Researcher: The surface our binder covers on the flagellar protein FliT from Nitrospirota is mostly helical, a long hydrophobic strip bordered by charged side chains. The binder is a 72-residue minibinder with three helices.

The target sequence is: MSLRGGNSQADIVRLTKTAVEAAERGQWDAVARYYDERGALLAAMQTPLQEASDLLKLDEQIRDRVRTAQAVLVSLLGEAAATRQRLHGLQQRLGGQPSTPVTVSMKA

The starting binder is: NFIPSIKLLLIYLLLELKDFYEEFSEDELDDMIDKFKDMGDDEAAEEVYEAKKLRKKIRKILKKAKHFFNFN

Modelled complex:
Amino acid sequence: MSLRGGNSQADIVRLTKTAVEAAERGQWDAVARYYDERGALLAAMQTPLQEASDLLKLDEQIRDRVRTAQAVLVSLLGEAAATRQRLHGLQQRLGGQPSTPVTVSMKA
Amino acid sequence: NFIPSIKLLLIYLLLELKDFYEEFSEDELDDMIDKFKDMGDDEAAEEVYEAKKLRKKIRKILKKAKHFFNFN
Repeated sequence: MSLRGGNSQADIVRLTKTAVEAAERGQWDAVARYYDERGALLAAMQTPLQEASDLLKLDEQIRDRVRTAQAVLVSLLGEAAATRQRLHGLQQRLGGQPSTPVTVSMKA
Repeated sequence: NFIPSIKLLLIYLLLELKDFYEEFSEDELDDMIDKFKDMGDDEAAEEVYEAKKLRKKIRKILKKAKHFFNFN
């Protein structure tokens, strides 16, 4: 029984809209919690879900933000991996001193 | 359903970025830049400077993510 005159439908819509707002702020822990709560309400639902197309539209907004966040992080991680290799090589040239042997015997 | 998998993936990616950030300090990179400049190797110095810029960008992302995720 809903205490506020609402029902599972209204709570599902509210949770989904709140999840979109959380995703817009990058609050992915909060998004996960809201979707867990929504999942529980959906599983307990005894009546047909209304406004399914509106909810799917909101879900897609979250998916789009996820895709963007993943792409940014994957790109940065690729850059970091390449940069780590370069820095290790450069550190070897400075800290090792003997790393100049890579070029010493080949200078001729 | 898809949210738990996304959370784990994002946390994993952020932790890998954190490893890079913590491996190289700003002072260490500045020292490398100065040393390569003293050697006249401006190209190497520029490579280190680009790494410093990437480190700063990663720091901003980690700082923002720390606010929203419970990770160190």

Modeller: Binder helix 1 runs along the strip from target Ala32 and Val66 to Arg84, helix 2 covers target Leu90 and Leu94, and helix 3 reaches back toward target Trp28. Every structure and verdict here is computed, with no affinity measured. Each round is compared with the parent, the best design so far.

Researcher: What does the mutation Glu16 to Gln do in binder helix 1?

Modeller: It is predicted to be tolerated. Both side chains rest against target Leu77, so the charge seems dispensable. The parent stays, as it does after any tie.

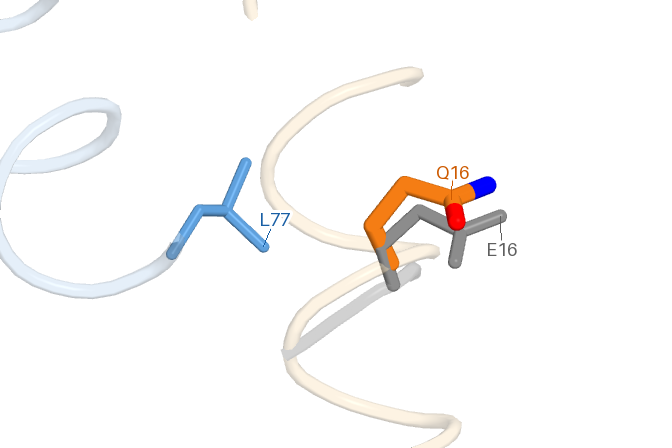
Glu16 to Gln beside target Leu77, with the old side chain gray, the new one orange and target residues blue. Only one of the repeated predictions is pictured each time, with dashes for its possible hydrogen bonds; the text goes by what most predictions agree on, which may be fewer bonds.

Researcher: And Glu16 to Ser, Glu23 to Phe and Ala51 to His together?

Modeller: The modelled interaction gets weaker. The short Ser16 only grazes target Leu77. Phe23 lies against target Arg84 but gives up glutamate's salt bridge to it and hydrogen bond to target His88. His51 adds a hydrogen bond to target Thr83, yet binder Leu54 loses that residue. No one mutation can be blamed.

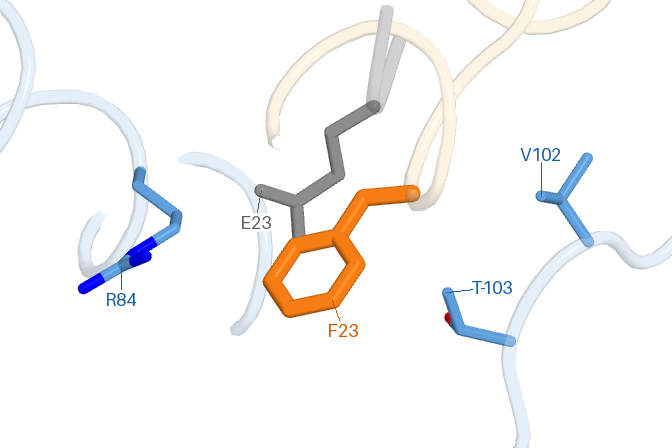
Glu23 to Phe near target Arg84, with the old binder laid onto the new pose.

Researcher: What about Ile3 to Glu, Lys7 to His and Glu47 to Asp?

Modeller: The score is essentially unchanged. Glu3 leaves target Ala32, and His7 takes over that contact at the cost of lysine's salt bridge to target Asp29. Asp47 meets target Arg86 instead of Leu90. The exchanges may offset one another.

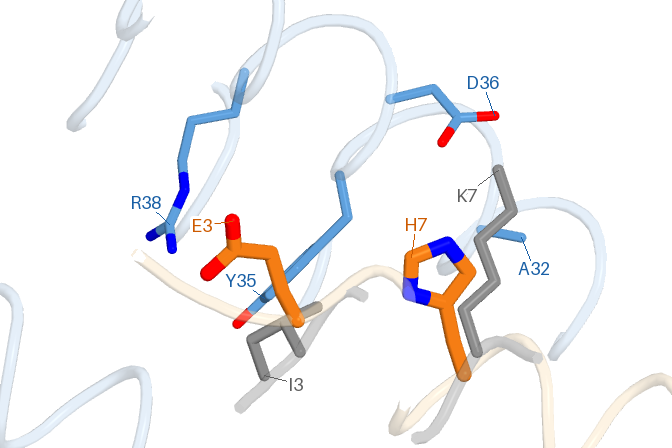
Ile3 to Glu and Lys7 to His near target Ala32, Tyr35 and Arg38, with the old binder laid onto the new pose.

Researcher: Ile61 to Val, in helix 3?

Modeller: That is neutral in silico. Although smaller, valine settles against target Leu76, which isoleucine only brushes, with no evident benefit.

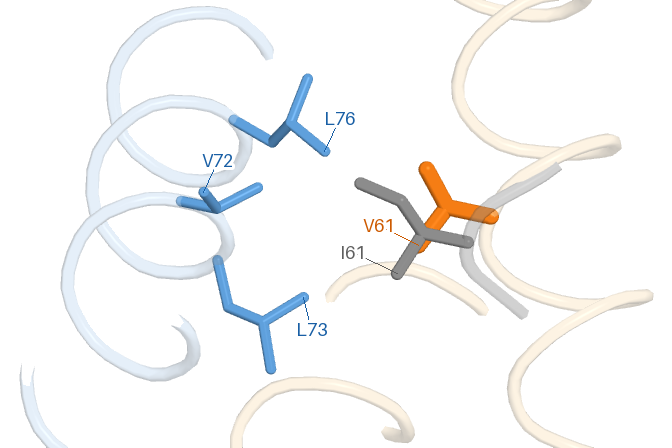
Ile61 to Val beside target Val72, Leu73 and Leu76.

Researcher: How do Ile3 to Phe, Phe36 to Trp and Phe69 to Arg fare?

Modeller: They are predicted to be tolerated. Phe3 extends its reach from target Ala32 to Trp28 and Val31, and Trp36 adds target Arg93 to Leu90 and Leu94. Arg69, however, loses phenylalanine's contact with target Trp28, perhaps cancelling those gains.

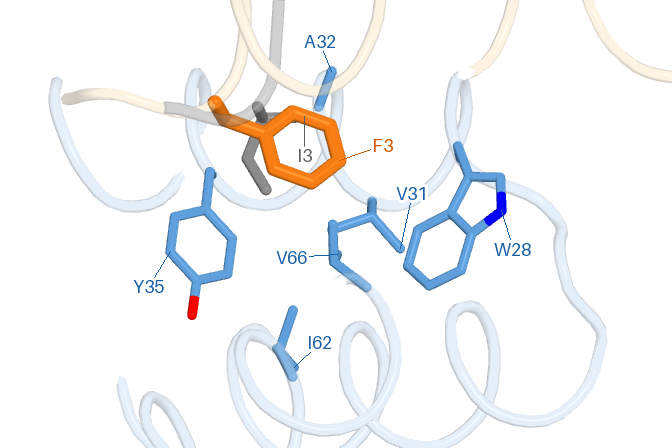
Ile3 to Phe near target Trp28, Val31 and Ala32.

Researcher: Take Leu29 to Trp, Leu54 to Arg and Lys57 to Trp.

Modeller: This is predicted to be severely damaging. No reliable binding arrangement emerges, so the new contacts cannot be read. In the parent, binder Leu29 covers target Leu87, Leu54 lies against target Glu79 and Thr83, and Lys57 skims target Leu76. Added bulk or charge might disrupt that fit or the binder's own fold.

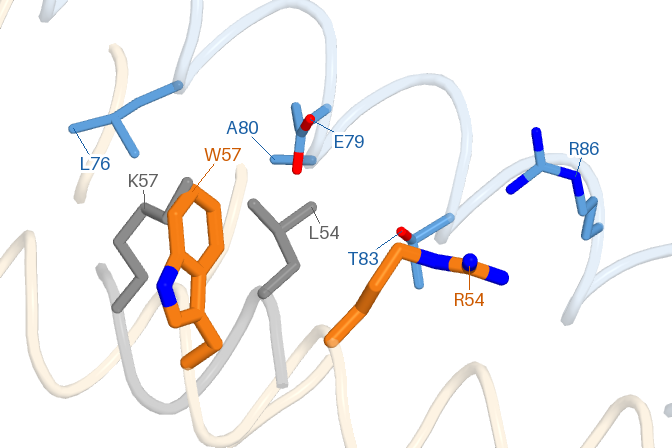
Leu54 to Arg and Lys57 to Trp, with target Leu76, Glu79 and Thr83.

Researcher: What happens with Glu23 to Arg alone?

Modeller: The score hardly moves. Arg23 still touches target Arg84, but puts like charges together and loses both the salt bridge and the hydrogen bond to target His88. Those polar links look dispensable, perhaps because water competes for them.

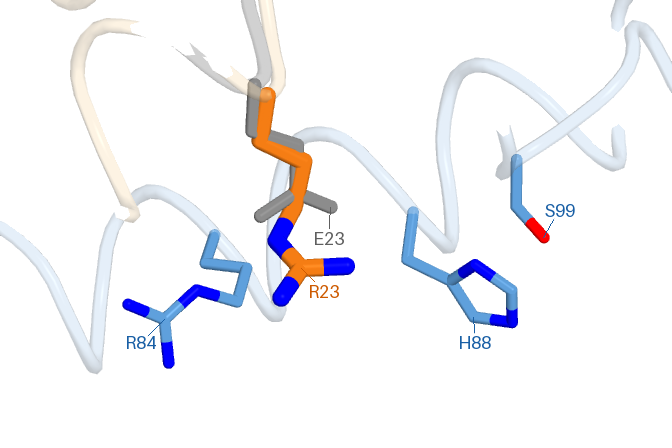
Glu23 to Arg beside target Arg84 and His88.

Researcher: And Ile3 to Leu, Lys7 to Leu and Leu10 to Ile, all in helix 1?

Modeller: This design outperforms the parent in silico and replaces it. Leu3 shifts from target Ala32 to Tyr35 and Ile62. Leu7 trades the salt bridge with target Asp29 for nonpolar contact with target Val31. Ile10 keeps target Leu73 and adds Trp28, Val66, Ala69 and Gln70. Elsewhere, binder His67 gains a backbone hydrogen bond with target Asp29. Better burial of the hydrophobic patch is a likely reason, though the credit belongs to the set.

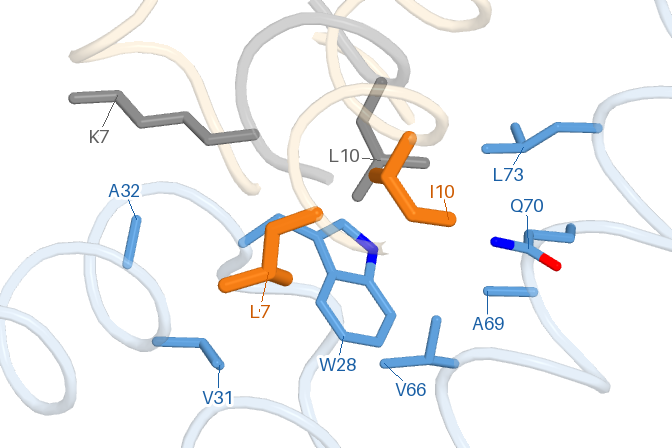
Leu10 to Ile and Lys7 to Leu among target Trp28, Val31, Val66 and Leu73.

Researcher: On that parent, what of Leu9 to Lys, Ala65 to Ile and Lys66 to Asn?

Modeller: They are predicted to weaken binding. Lys9 retains little of leucine's contact with target Gln70. Ile65 reaches target Leu73, whereas alanine hovers by target Gly26, Trp28 and Asp29, and Asn66 loses lysine's faint touch on that aspartate. A new salt bridge from binder Lys57 to target Glu79 apparently cannot compensate.

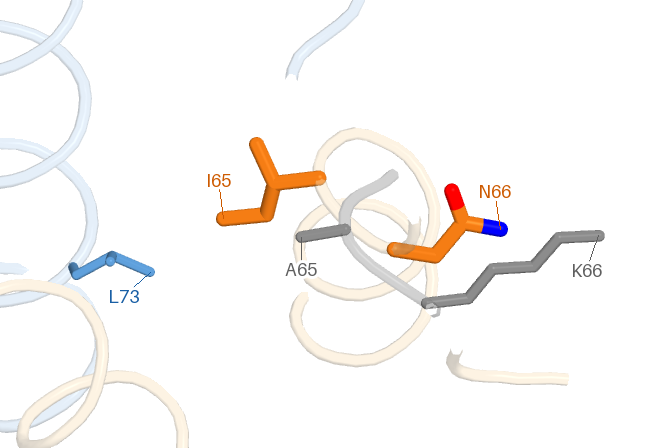
Ala65 to Ile and Lys66 to Asn, with target Leu73 and the old binder laid onto the new pose.

Researcher: Lys64 to Arg, in helix 3?

Modeller: It makes no real difference to the score. Both residues are positive, and both merely skirt the target around Arg25 and Gly26.

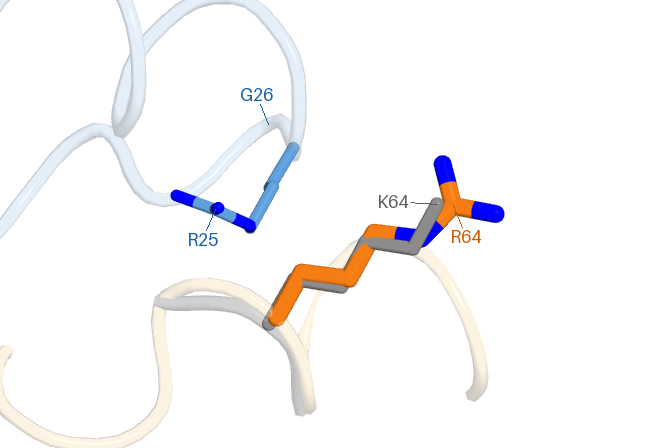
Lys64 to Arg near target Arg25 and Gly26.

Researcher: What does Ile10 to Phe do?

Modeller: It is inferior by the score. The ring keeps most of isoleucine's partners but loses target Val66. Binder Leu3 also parts from target Ile62, and binder Leu7 from target Val31. I infer that the ring is too bulky here and unseats its neighbours.

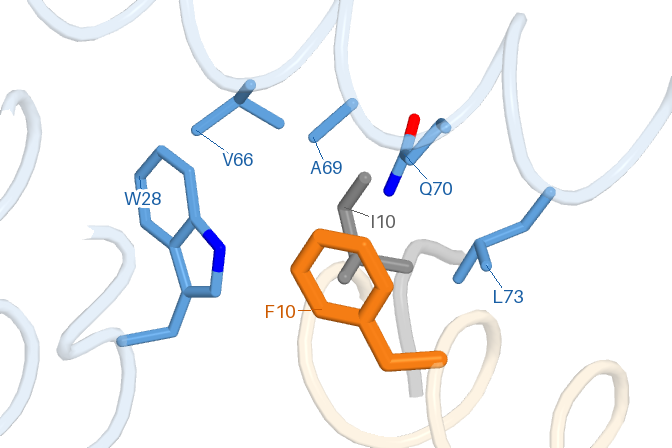
Ile10 to Phe among target Trp28, Val66, Ala69, Gln70 and Leu73.

Researcher: And Leu7 to Val?

Modeller: Valine is predicted to be tolerated. It keeps target Val31 and adds Ala32, while binder His67 loses its backbone hydrogen bond with target Asp29. A smaller aliphatic side chain seems adequate.

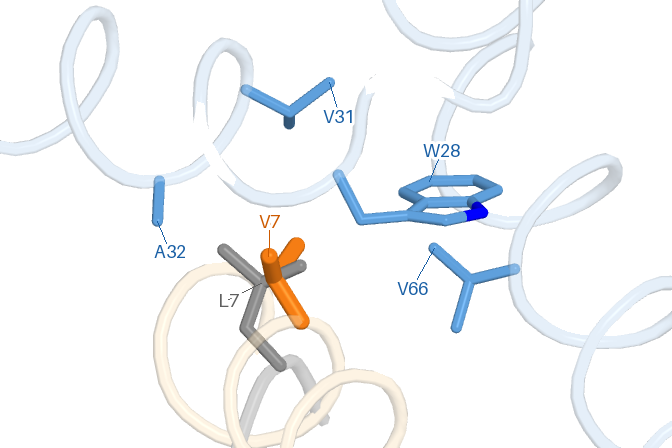
Leu7 to Val beside target Val31 and Ala32.

Researcher: How about Glu47 to Gln, in helix 3?

Modeller: The modelled interaction holds steady. The parent's Glu47 forms a salt bridge with target Arg86, while glutamine only brushes target Leu90. That charge pair appears to contribute little.

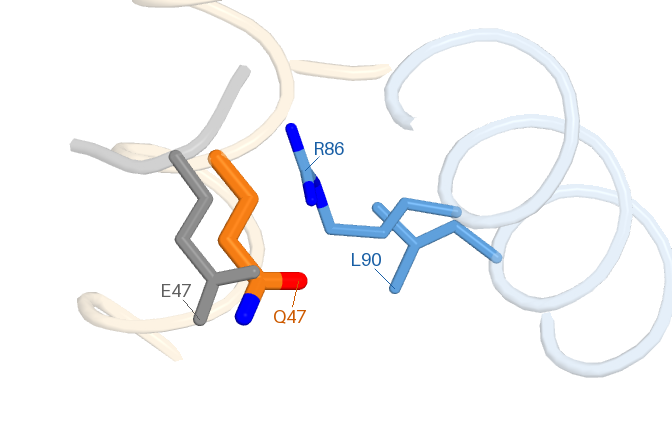
Glu47 to Gln near target Arg86 and Leu90.

Researcher: Consider Leu3 to Arg, Phe20 to Asp and Phe24 to Leu.

Modeller: The combination underperforms in silico. Arg3 leaves target Tyr35 and Ile62 without finding a stable partner. Asp20 gains a salt bridge to target Arg84 but loses Thr83. Leu24, in the loop after helix 1, scarcely reaches target Leu87, where phenylalanine covers Arg84, Leu87 and His88. Lost nonpolar coverage plausibly outweighs the new charge pair.

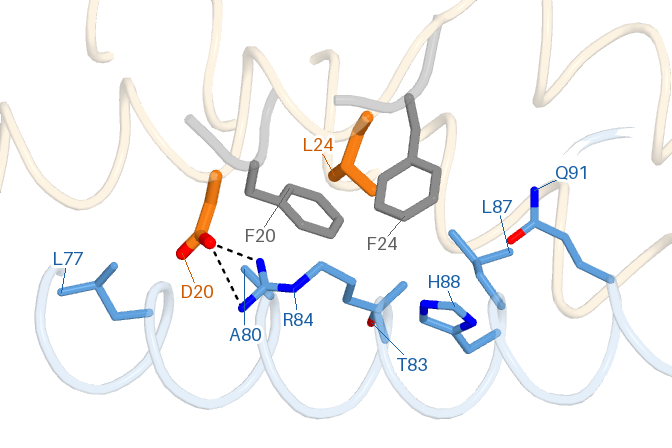
Phe20 to Asp and Phe24 to Leu near target Thr83, Arg84, Leu87 and His88.

Researcher: What about Glu23 to Tyr, Phe36 to Met and Lys64 to Trp?

Modeller: Together they are predicted to be damaging. Tyr23 touches target Arg84 without glutamate's polar links, Met36 keeps target Leu90 and Leu94, and Trp64 leans on target Gly26. Since Arg23 sheds the same links harmlessly, changes in helix 1 may matter more: binder Leu3, Leu7 and Ile10 lose target Ile62, Val31 and Trp28, respectively.

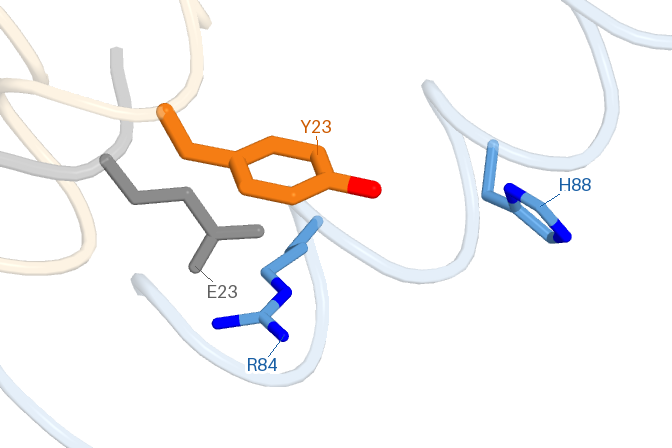
Glu23 to Tyr beside target Arg84 and His88.

Researcher: And Leu3 to Phe, Phe24 to His and Met32 to Tyr?

Modeller: These score level with the parent. Phe3 keeps target Tyr35 and exchanges Ile62 for Asp59, while His24 retains only target Leu87. Tyr32, in helix 2, loses target Leu90 but hydrogen bonds to target Gln91, which may balance the reduced packing.

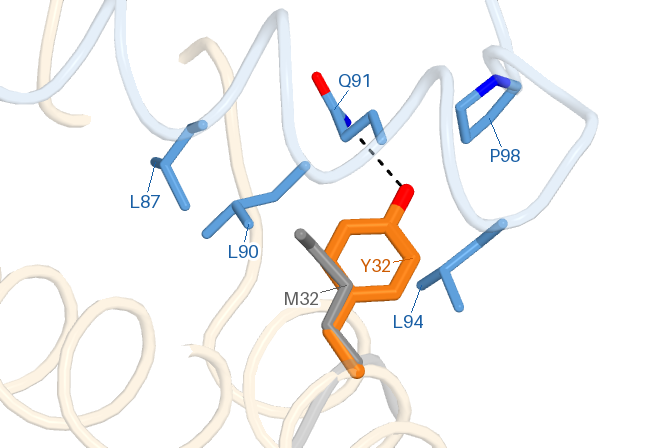
Met32 to Tyr near target Leu90, Gln91 and Leu94.

Researcher: What does Ala65 to Asn do in helix 3?

Modeller: It is predicted to strengthen binding, and this design becomes the parent. Where alanine makes only glancing contact, asparagine hydrogen bonds to the backbone of target Gly26, Trp28 and Asp29 and rests against Trp28. Its amide can both donate and accept hydrogen bonds, which probably suits the backbone exposed where a target loop enters a helix. Binder Ile61 also gains contact with target Leu73.

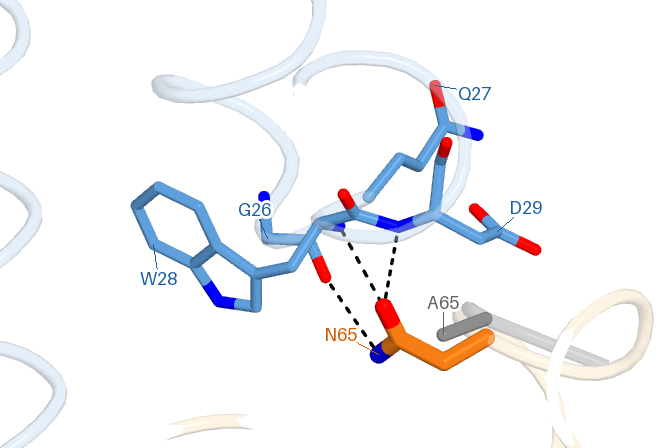
Ala65 to Asn beside target Gly26, Gln27, Trp28 and Asp29.

Researcher: From there, Ala51 to Asp, Leu54 to Phe and Lys64 to Leu?

Modeller: The set is predicted to be tolerated. Asp51 meets target Thr83 instead of Leu87, Phe54 exchanges target Thr83 for Leu76, and Leu64 stays peripheral. Binder Met32 picks up target Leu87, so coverage seems mostly redistributed.

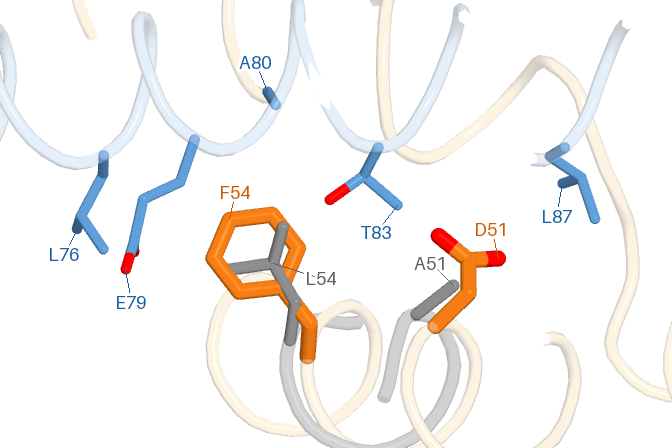
Leu54 to Phe and Ala51 to Asp near target Leu76, Thr83 and Leu87.

Researcher: And Leu7 to Ile, Glu23 to Trp and Ile58 to Lys?

Modeller: The modelled interaction gets much weaker. Ile7 adds target Trp28 to Val31 and Ala32, and Trp23 loses the polar links to target Arg84 and His88. Lys58 meets target Leu76 and hydrogen bonds to the backbone of target Glu79, whereas isoleucine just grazes target Ala80. These contacts don't explain so large a drop. Lysine might disturb the binder's core, but that is conjecture.

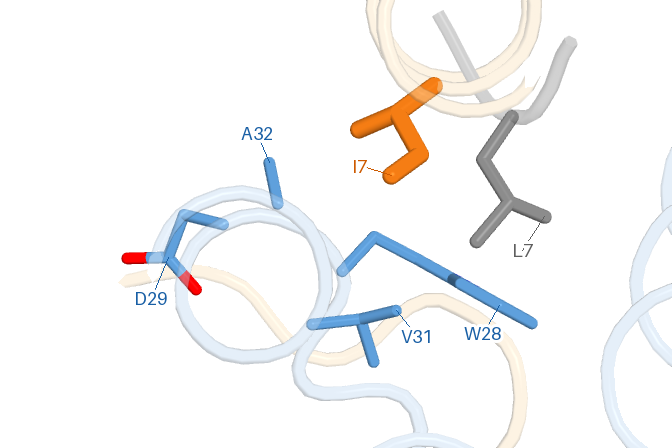
Leu7 to Ile near target Trp28, Val31 and Ala32, with the old binder laid onto the new pose.

Researcher: Which design is best overall?

Modeller: The one carrying Ile3 to Leu, Lys7 to Leu, Leu10 to Ile and Ala65 to Asn. It is far superior to the start by the score, and its interface is predicted with confidence.

Its sequence is: NFLPSILLLIIYLLLELKDFYEEFSEDELDDMIDKFKDMGDDEAAEEVYEAKKLRKKIRKILKKNKHFFNFN

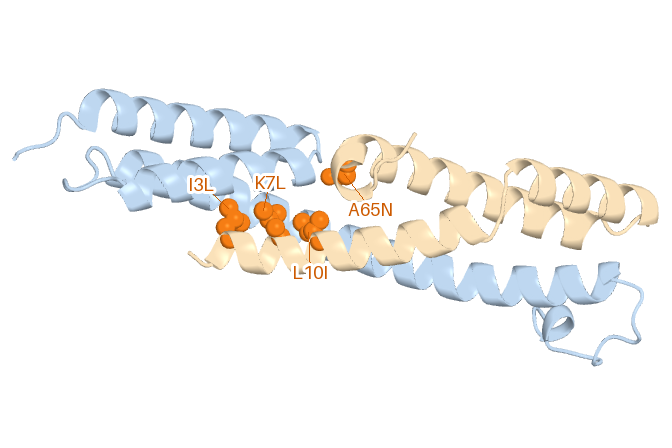
The final complex, with the target pale blue, the binder pale orange and side chains that differ from the start as orange spheres.

Researcher: So what does this target want from a binder?

Modeller: The predictions favor nonpolar side chains at binder positions 3, 7 and 10, over the target patch around Trp28, Val31, Tyr35, Ile62 and Val66. Leucine suits 3, leucine or valine suits 7, and isoleucine is preferred to phenylalanine at 10. They also favor asparagine at binder position 65, bonding to the target backbone between Gly26 and Asp29.

Further along, the best model relies on binder Phe20, Phe24, Leu29, Met32, Phe36 and Leu54 to cover the target from Ala80 to Leu94, though several of these accept other large side chains. The salt bridges from binder positions 23 and 47 appear optional.

The predictions argue against crowding position 10. They also suggest caution with aromatics at 23 and with charges replacing binder Leu9, Phe20, Leu54 or Ile58, although those mutations appear only in combinations and their individual costs are unknown.